Antibody Fv variants against a DUF465 domain-containing protein

The target is a DUF465 domain-containing protein: MPASHDLYQDLNCSKEAVQQRRQQDPELDRLLDEYMDLDNQVLAAESISAGNVEDDDLRKLKEQRLSIKDKITRQLASNP

Starting Fv, with heavy (HC) and light (LC) chains each numbered sequentially: VH: EVQLVQSGAEVKKPGESLKISCKGSGYTFSFEVIGWVRQMPGKGLEWMGMILVYFDFPYYSEKFKVQVTISADKSISTAYLQWSSLKASDTAMYYCARVEFYSKEKILYWGQGTLVTVSS VL: DIVMTQTPLSLSVTPGQPASISCRSSQSLLDNDHNNLLHWYLQKPGQSPQLLIYEASNRASGVPDRFSGSGSGTDFTLKISRVEAEDVGVYYCMQTLQGPWTFGQGTKVEIK

Predicted complex (target, then binder):
Amino acid sequence: MPASHDLYQDLNCSKEAVQQRRQQDPELDRLLDEYMDLDNQVLAAESISAGNVEDDDLRKLKEQRLSIKDKITRQLASNP
Amino acid sequence: EVQLVQSGAEVKKPGESLKISCKGSGYTFSFEVIGWVRQMPGKGLEWMGMILVYFDFPYYSEKFKVQVTISADKSISTAYLQWSSLKASDTAMYYCARVEFYSKEKILYWGQGTLVTVSS
Amino acid sequence: DIVMTQTPLSLSVTPGQPASISCRSSQSLLDNDHNNLLHWYLQKPGQSPQLLIYEASNRASGVPDRFSGSGSGTDFTLKISRVEAEDVGVYYCMQTLQGPWTFGQGTKVEIK
């Protein structure tokens, strides 16, 4: 079962550190907003629509979430 | 800091149709989950249902399933609550809310409300 | 449907005095991770509801520490240690464990 804070663990950064970086980095801020929105939709589909949401659509959305996470990782590394 | 702005108050007669709107901010509206809550005059809050915008999939509380239609238009960042034939008992304040599933808390971030008055 | 029952339905409080609101659910609100999916909202006069407490006991951002939540399973309490004029409104508990999500009837808090 994925934990609600898996993003920050995966990024190897504290939530506080990321929040400080967002204030100084508009692209990081945008990417994080996008990630949270995608994640919200994935969690909603998983929690209330067992069998009601197409498997291909959910898989595609999870791939998009992963892609955004990779962009966030690169953004954090490129602008310490 | 998503902001939801709802359409203005409505005064309608029984039998008329109505579509009220809830406009979200930002380019990521298509990934939102937008819920609707009814508050009848002098009464408490009632969950009506929600729409998973990306999937264009409305999910209704059973009580409201045949009474209203929940929809969204991604191109203009807007969710809708719609009646085909209003009744006096539909008089209420209607709130839209962004549903956050991120932390498993299912927290609501509310719009300002739309008052719908249905009277002859 | 999970029935949420609040007591009292109305509360008149002298400024500076404590207030306590009870919320009971018809079944346990614990999820598989042992989190209580019970939240408290305040609707001030003429305003939309706003989040006060999530998961029974966690204060939302910006909520003063005079607000506290407690309880588990089926019995929950919201406490205001010193009621201020700005605390006037209707307090609702809400469960998000099981659809349809349901609210308590509301507790109206007034200053006497």
């Amino acid at each position: 079962m994925p934990a609600s804070h898996d993003l920050y663990q995966d990024l190897n950064c504290s939530k506080e550190a990321v929040q400080q970086r967002r204030q100084q980095d508009p692209e990081l801020d945008r990417l994080l907003d996008e990630y949270m929105d995608l994640d919200n939709q994935v969690l909603a589909a998983e929690s209330i629509s067992a069998g009601n949401v197409e498997d291909d659509d959910l898989r595609k959305l999870k791939e998009q979430r992963l892609s955004i996470k990779d962009k966030i990782t690169r953004q954090l590394a490129s602008n310490p | 800091e998503v902001q939801l702005v709802q359409s203005g108050a409505e005064v309608k007669k029984p039998g008329e149709s109505l579509k009220i709107s809830c406009k979200g901010s930002g380019y990521t509206f298509s990934f939102e989950v937008i819920g609707w809550v009814r508050q009848m005059p002098g009464k408490g809050l009632e969950w009506m249902g929600m729409i998973l915008v990306y999937f264009d999939f409305p999910y209704y509380s059973e009580k409201f399933k045949v009474q209203v239609t929940i929809s969204a238009d991604k191109s203009i960042s807007t969710a809708y609550l719609q009646w085909s034939s209003l009744k006096a008992s539909d008089t209420a304040m209607y709130y839209c809310a962004r549903v956050e599933f991120y932390s498993k808390e299912k927290i609501l971030y509310w719009g300002q409300g739309t008052l719908v008055t249905v009277s002859s | 449907d999970i029935v949420m029952t609040q007591t009292p339905l109305s509360l008149s409080v002298t400024p500076g005095q404590p207030a306590s609101i009870s919320c009971r659910s018809s079944q346990s609100l614990l999820d598989n991770d042992h989190n209580n999916l019970l939240h408290w909202y305040l609707q001030k006069p003429g305003q939309s509801p706003q989040l006060l407490i999530y998961e029974a006991s966690n204060r939302a951002s910006g909520v003063p520490d005079r607000f506290s939540g407690s309880g588990s399973g089926t019995d929950f309490t919201l406490k205001i240690s010193r009621v201020e004029a700005e605390d006037v409104g209707v307090y609702y508990c809400m469960q998000t464990l099981q659809g349809p999500w349901t609210f308590g009837q509301g507790t109206k808090v007034e200053i006497k």

All structures and binding effects described here are computed predictions that only experiments could confirm.

1. The starting Fv is the first template, the best design so far against which a mutant is compared. HC Y102->G removes a CDR-H3 ring that rests on target M36, at a residue whose backbone hydrogen-bonds to target N40. Predicted binding is about the same, and the template is kept. Glycine only grazes target N40 and L43, and HC F31 loses touch with target L61, so the lost contacts appear to add little on balance.

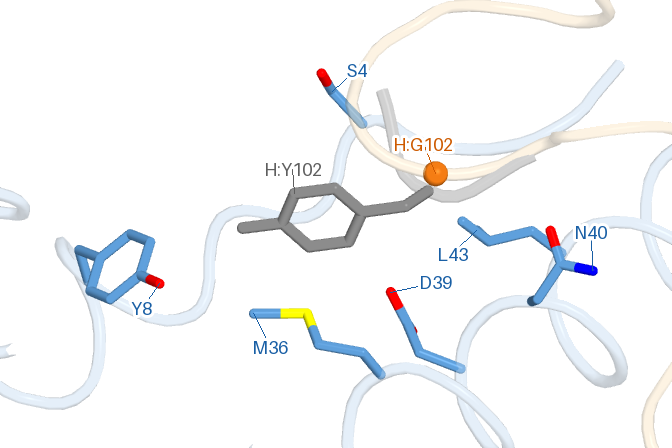
HC Y102->G near target M36, N40 and L43, with the old side chain in gray, the new residue in orange and target residues in blue. Dashes in these pictures mark polar contacts in a single prediction; a bond that most other predictions lack is treated as absent in the text.

2. HC E32->A replaces a CDR-H1 glutamate that lies close to target D37 and hydrogen-bonds through its backbone to target Q41. The modelled interaction gets much stronger, and this mutant becomes the template. Alanine keeps the backbone bond, HC T28 gains one to target D37, and HC F101 shifts its packing from target N40 to S47. The likely reason for the gain is relief of repulsion between two neighboring carboxylates.

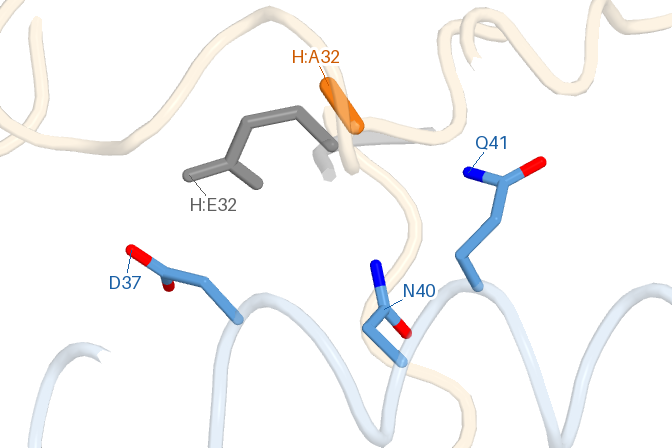
HC E32->A beside target D37, N40 and Q41.

3. HC Y27->R puts a positive charge in CDR-H1, where tyrosine only brushes target D37. The calculation disfavors the change, and it is dropped. Arginine forms a salt bridge with target D37, but HC T28 loses a hydrogen bond and packing there, and the acidic HC E100 now sits near the same aspartate. The new ion pair may cost more in disturbed neighbors than it returns.

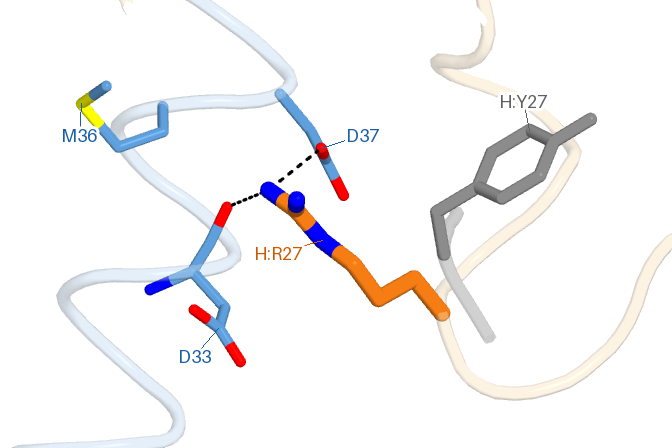
HC Y27->R with target D33, M36 and D37.

4. HC Y54->M and HC Y59->V replace two CDR-H2 tyrosines, the first lying against target Q41 and L61 and the second against target I48. This mutant is predicted to bind far more weakly, so both tyrosines stay. No reliable binding arrangement emerges. Loss of aromatic surface is a plausible cause, although the two changes cannot be separated.

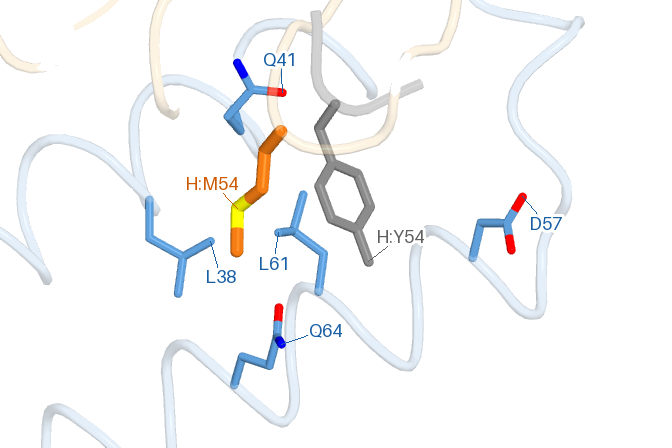
HC Y54->M among target L38, Q41, L61 and Q64.

5. HC A32->E, HC E100->D and LC H34->G are made together. The alanine bonds through its backbone to target Q41, the CDR-H3 glutamate skims target N40, and the CDR-L1 histidine has no consistent target contact. The combination is strongly disfavored by the calculation and is set aside. Its placement is too uncertain for contacts to be read. Renewed repulsion from target D37 would agree with mutant 2, but the other changes may contribute.

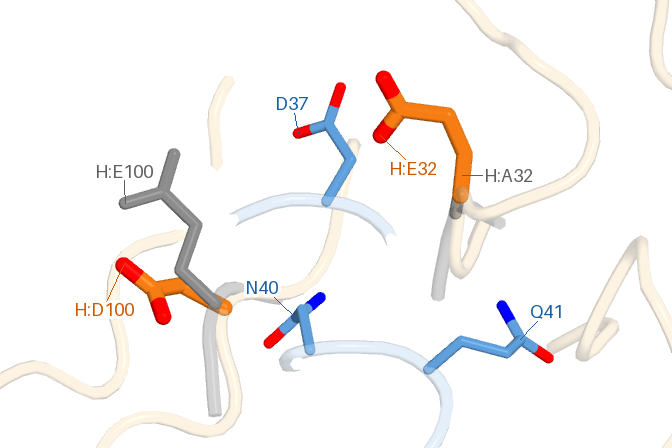
HC A32->E and HC E100->D near target D37, N40 and Q41.

6. HC Y54->R alone exchanges the ring covering target Q41 and L61 for a long, charged side chain. The modelled interaction gets much weaker, and the template stands. The Fv can no longer be placed with confidence. This site probably needs a broad, uncharged surface, which a flexible cation would supply poorly beside a leucine.

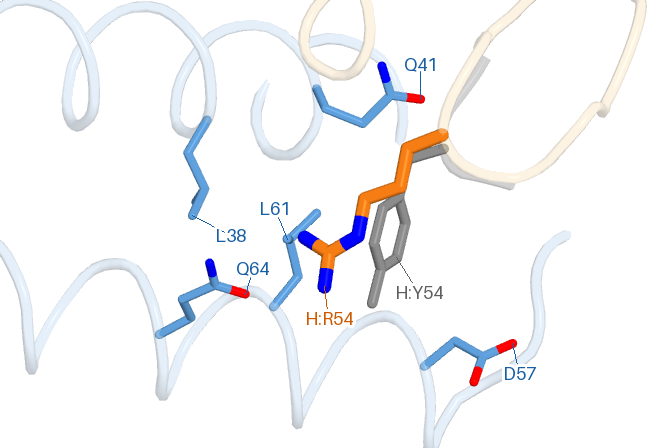
HC Y54->R laid onto the template's pose, with target Q41, D57 and L61.

7. HC A32->G accompanies HC F57->S. The alanine makes its backbone bond to target Q41, while the CDR-H2 phenylalanine leans on target S49, N52 and V53. The calculation shows no clear preference, so neither change is adopted. Glycine preserves the bond, serine makes only glancing contact with target loop residues N52 and V53, and HC Y59 picks up packing against target N52. The phenyl ring seems dispensable in this pairing, perhaps because the tyrosine partly compensates.

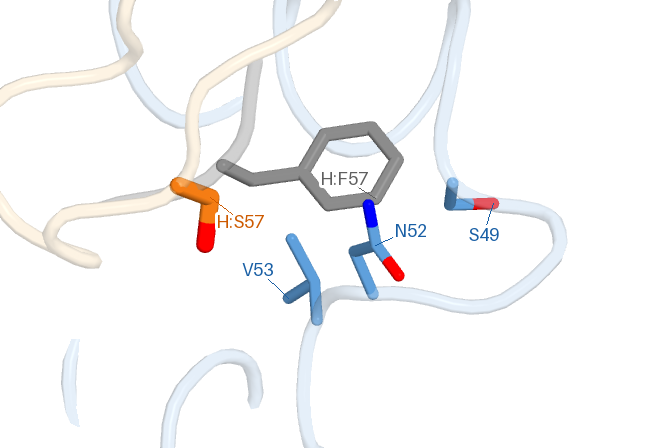
HC F57->S facing target S49, N52 and V53.

8. HC F55->M alters a CDR-H2 residue nestled among target Q41, A45, V53, D57, L58 and L61. Weaker binding is predicted, and phenylalanine is retained. Methionine reaches only target V53, D57 and L61. In addition, HC F31 leaves target L61 and HC T28 loses its backbone bond to target D37. Hydrophobic character alone seems insufficient, as the slender chain does not span this largely nonpolar pocket as the ring does.

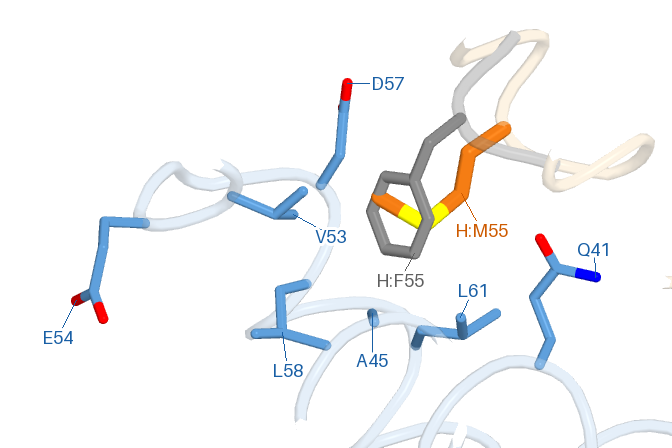
HC F55->M among target Q41, A45, V53, D57, L58 and L61.

9. HC F31->L is paired with HC V99->Q. The CDR-H1 phenylalanine touches target D37, L38 and L61 and makes a backbone bond to target Q41, and the CDR-H3 valine makes one to target N40. The pair is favored by the calculation and enters the template. Both bonds persist, and leucine still meets target D37 and L38, though not L61. HC T28 gives up its packing and backbone bond with target D37. These contacts do not explain the gain, and neither change can be credited alone.

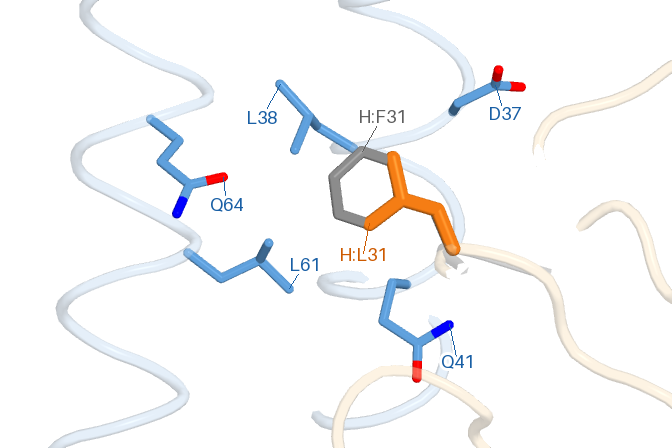
HC F31->L with target D37, L38, Q41 and L61.

10. HC Y54->S and HC F55->M remove adjacent rings, one over target Q41 and L61 and the other in the pocket lined by target A45, V53 and L58. Predicted binding is far weaker, leaving the template as it is. Serine touches and hydrogen-bonds to target Q41 but misses L61, while methionine again loses target Q41, A45 and L58. The new bond, even with added packing at target I48 and N52, apparently cannot replace the buried aromatic surface.

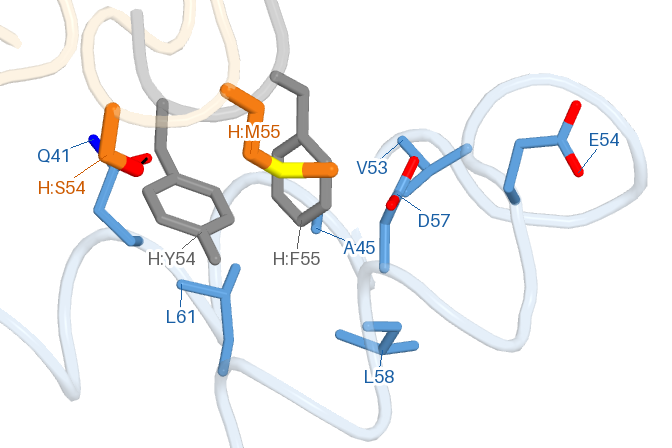
HC Y54->S and HC F55->M near target Q41, A45, V53 and L61.

11. HC L52->H and HC Y54->V change a CDR-H2 leucine seated on target A44 and A45 and the tyrosine against target Q41 and L61. The calculation strongly disfavors this mutant, which is discarded. It yields no dependable model of the complex. A polar histidine may suit the alanine patch poorly, and valine may be too short to stand in for tyrosine, but their shares are unknown.

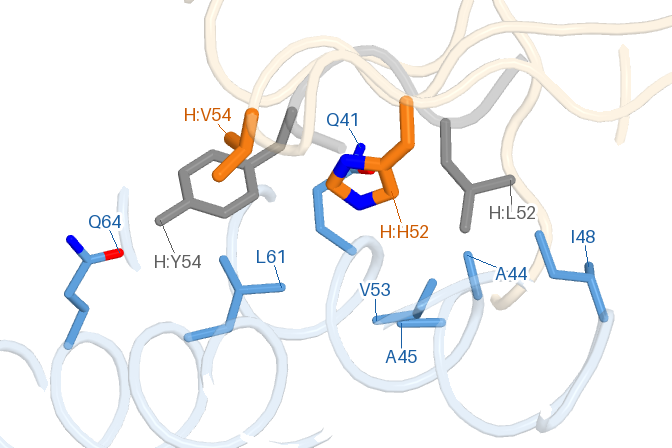
HC L52->H and HC Y54->V with target Q41, A44, A45 and L61.

12. HC E100->L is combined with LC N35->S in CDR-L1 and LC G99->N in CDR-L3. The glutamate just reaches target N40, and neither LC residue contacts the target consistently. The mutant is predicted to bind more tightly, and all three changes are carried forward. LC N99 hydrogen-bonds to both the backbone and side chain of target S47, while the other two positions gain no contacts. These bonds could account for the gain, as could removing a negative charge near an acidic helix; no mutant isolates either effect.

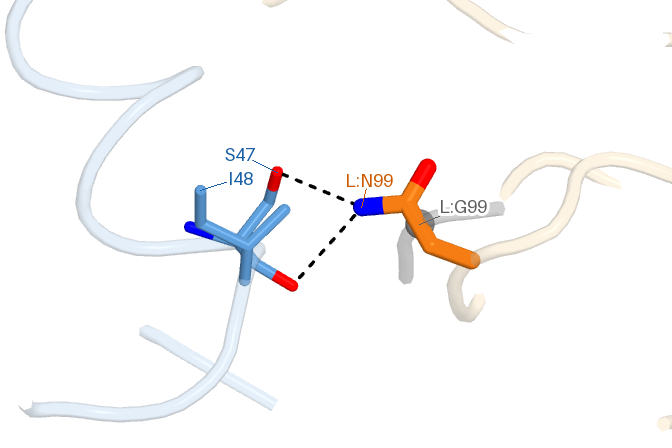
LC G99->N beside target S47 and I48.

13. HC L100->H, HC F101->V and HC Y102->N rewrite part of CDR-H3. The leucine grazes target N40, the phenylalanine covers target L43, A44 and S47 with a backbone bond to N40, and the tyrosine meets target M36 and N40. The modelled interaction gets weaker, and the changes are not kept. In a shifted pose, histidine hydrogen-bonds to target D33 and D37, valine touches only target N40, and asparagine only target M36. The bonds from HC T28 to target D37 and HC A32 to target Q41 disappear. Lost packing and displacement probably outweigh the new polar contacts.

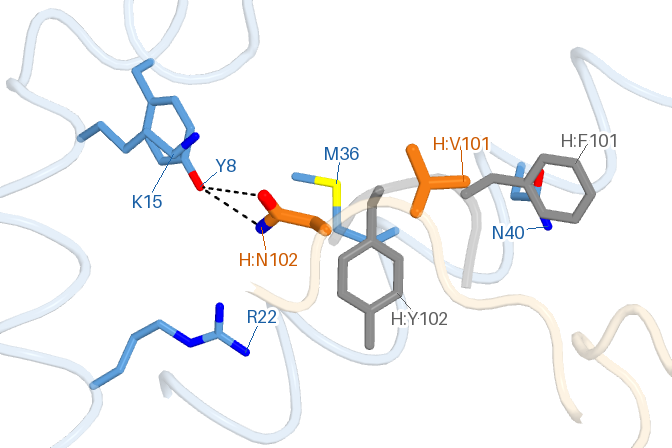
HC F101->V and HC Y102->N near target M36 and N40, with the template laid onto the mutant's pose.

14. HC L31->F, HC F55->D and HC L108->A are introduced together. HC L31 lies against target D37 and L38, HC F55 fills its pocket beside target D57, and HC L108 in CDR-H3 has no stable target partner. Much weaker binding is expected, and the template is unchanged. Aspartate contacts only the like-charged target D57. HC F31 adds contacts with target E34 and Q64, but hydrogen bonds to target D37 and the S47 backbone are lost. An emptied pocket and charge repulsion are the likeliest causes, though not isolated here.

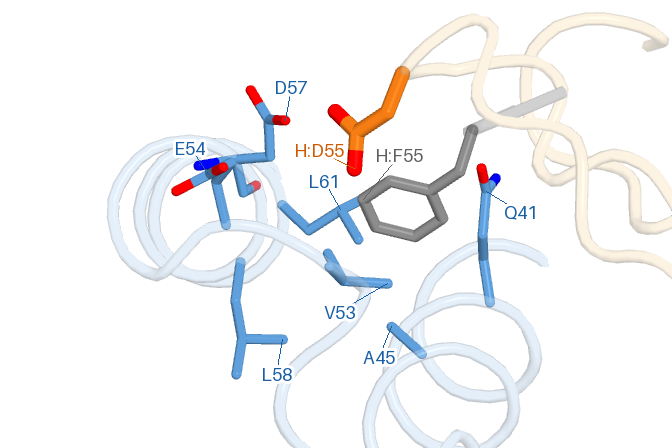
HC F55->D among target V53, D57, L58 and L61.

15. HC Y54->E and HC L100->Y replace the ring on target Q41 and L61 and the leucine at the fringe of target N40. The pair is heavily disfavored by the calculation and goes no further. No trustworthy pose is obtained. A carboxylate would be a poor substitute for the ring near target L61 and the acidic D57, although the bulkier residue at HC 100 may also matter.

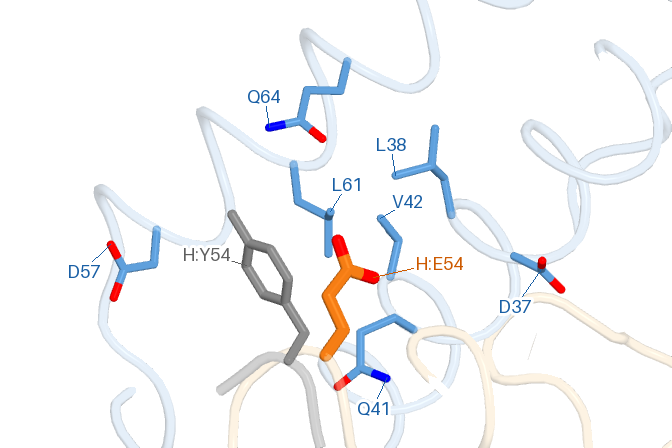
HC Y54->E laid onto the template's pose, with target D37, Q41, D57 and L61.

16. HC T28->Y, HC L31->N and HC Y54->T span CDR-H1 and CDR-H2. In the template, the threonine hydrogen-bonds to target D37, the leucine touches target D37 and L38, and the tyrosine covers target Q41 and L61. The modelled interaction weakens greatly, so none is adopted. HC Y28 lacks the hydrogen bond, HC N31 loses target L38, and HC V33 comes away from target A44. HC T54 still reaches both partners, presumably with less surface. Several losses may add up.

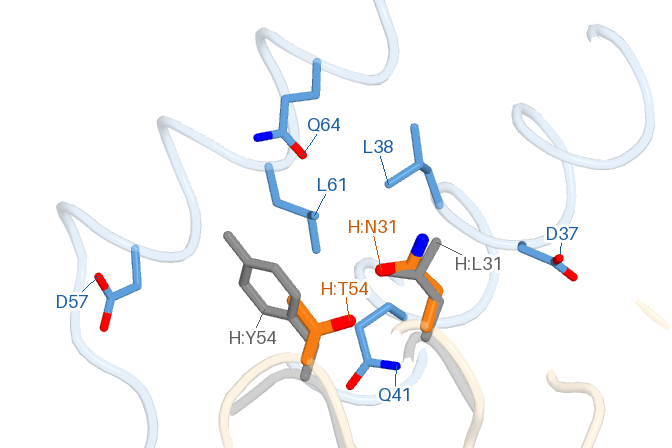
HC L31->N and HC Y54->T with target D37, L38, Q41 and L61.

17. HC T28->R and HC A32->Y enlarge two small CDR-H1 residues, which hydrogen-bond to target D37 and, through the backbone, target Q41, respectively. This mutant is predicted to bind much more weakly and is not retained. Arginine merely brushes target E34 and D37, whereas tyrosine bonds to target D37 and presses against it and N40. Target Q41 loses its contacts with the HC L31 backbone and the HC F55 ring, suggesting that the added bulk unseats the loops from the helix.

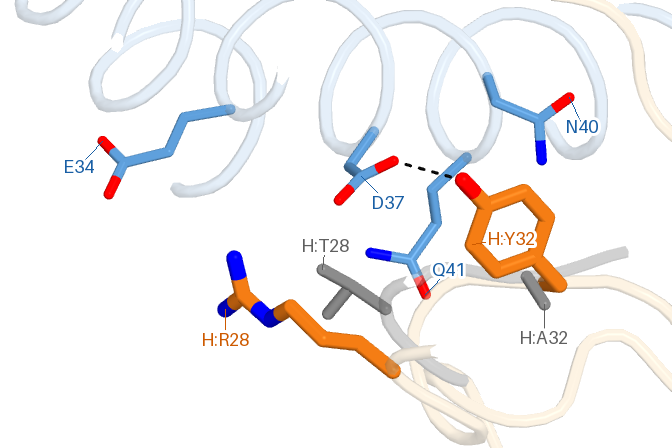
HC T28->R and HC A32->Y near target E34, D37, N40 and Q41.

The best design overall is mutant 12, which is predicted to bind far more tightly than the starting Fv and has a confidently modelled interface. It carries HC F31->L, HC E32->A, HC V99->Q, HC E100->L, LC N35->S and LC G99->N.

Its sequence is: VH: EVQLVQSGAEVKKPGESLKISCKGSGYTFSLAVIGWVRQMPGKGLEWMGMILVYFDFPYYSEKFKVQVTISADKSISTAYLQWSSLKASDTAMYYCARQLFYSKEKILYWGQGTLVTVSS VL: DIVMTQTPLSLSVTPGQPASISCRSSQSLLDNDHSNLLHWYLQKPGQSPQLLIYEASNRASGVPDRFSGSGSGTDFTLKISRVEAEDVGVYYCMQTLQNPWTFGQGTKVEIK

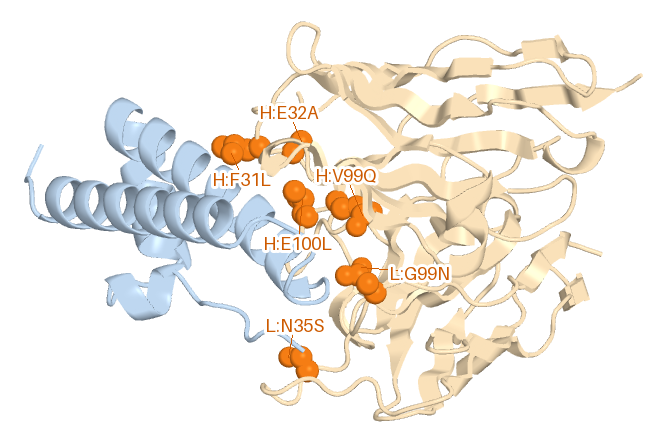
The whole final complex, with the target in pale blue, the Fv in pale orange and side chains that differ from the start as orange spheres.

Against this target, the predictions favor an aromatic core in CDR-H2: tyrosine at HC 54 over target Q41 and L61, and phenylalanine at HC 55 in the pocket around target A45, V53 and L58. Nonpolar packing by HC L52 and HC F101 around target A44 also appears useful, although both are tested only in combinations. Along the acidic helix, the favored arrangement has a small, neutral residue at HC 32, with HC T28 hydrogen-bonding to target D37 and HC R98 forming a salt bridge to it. Backbone bonds run from HC 31 and 32 to target Q41 and from HC 99 and 101 to target N40. Leucines at HC 31 and 100, and an asparagine at LC 99 that bonds to target S47, belong to favored combinations, while the rings at HC 57 and 102 seem to matter less.

The predictions argue against acidic side chains next to target D37 or D57, added bulk at HC 28 and 32 together, nonaromatic replacements at HC 54 and 55, and new polar contacts that come at the expense of existing packing and hydrogen bonds.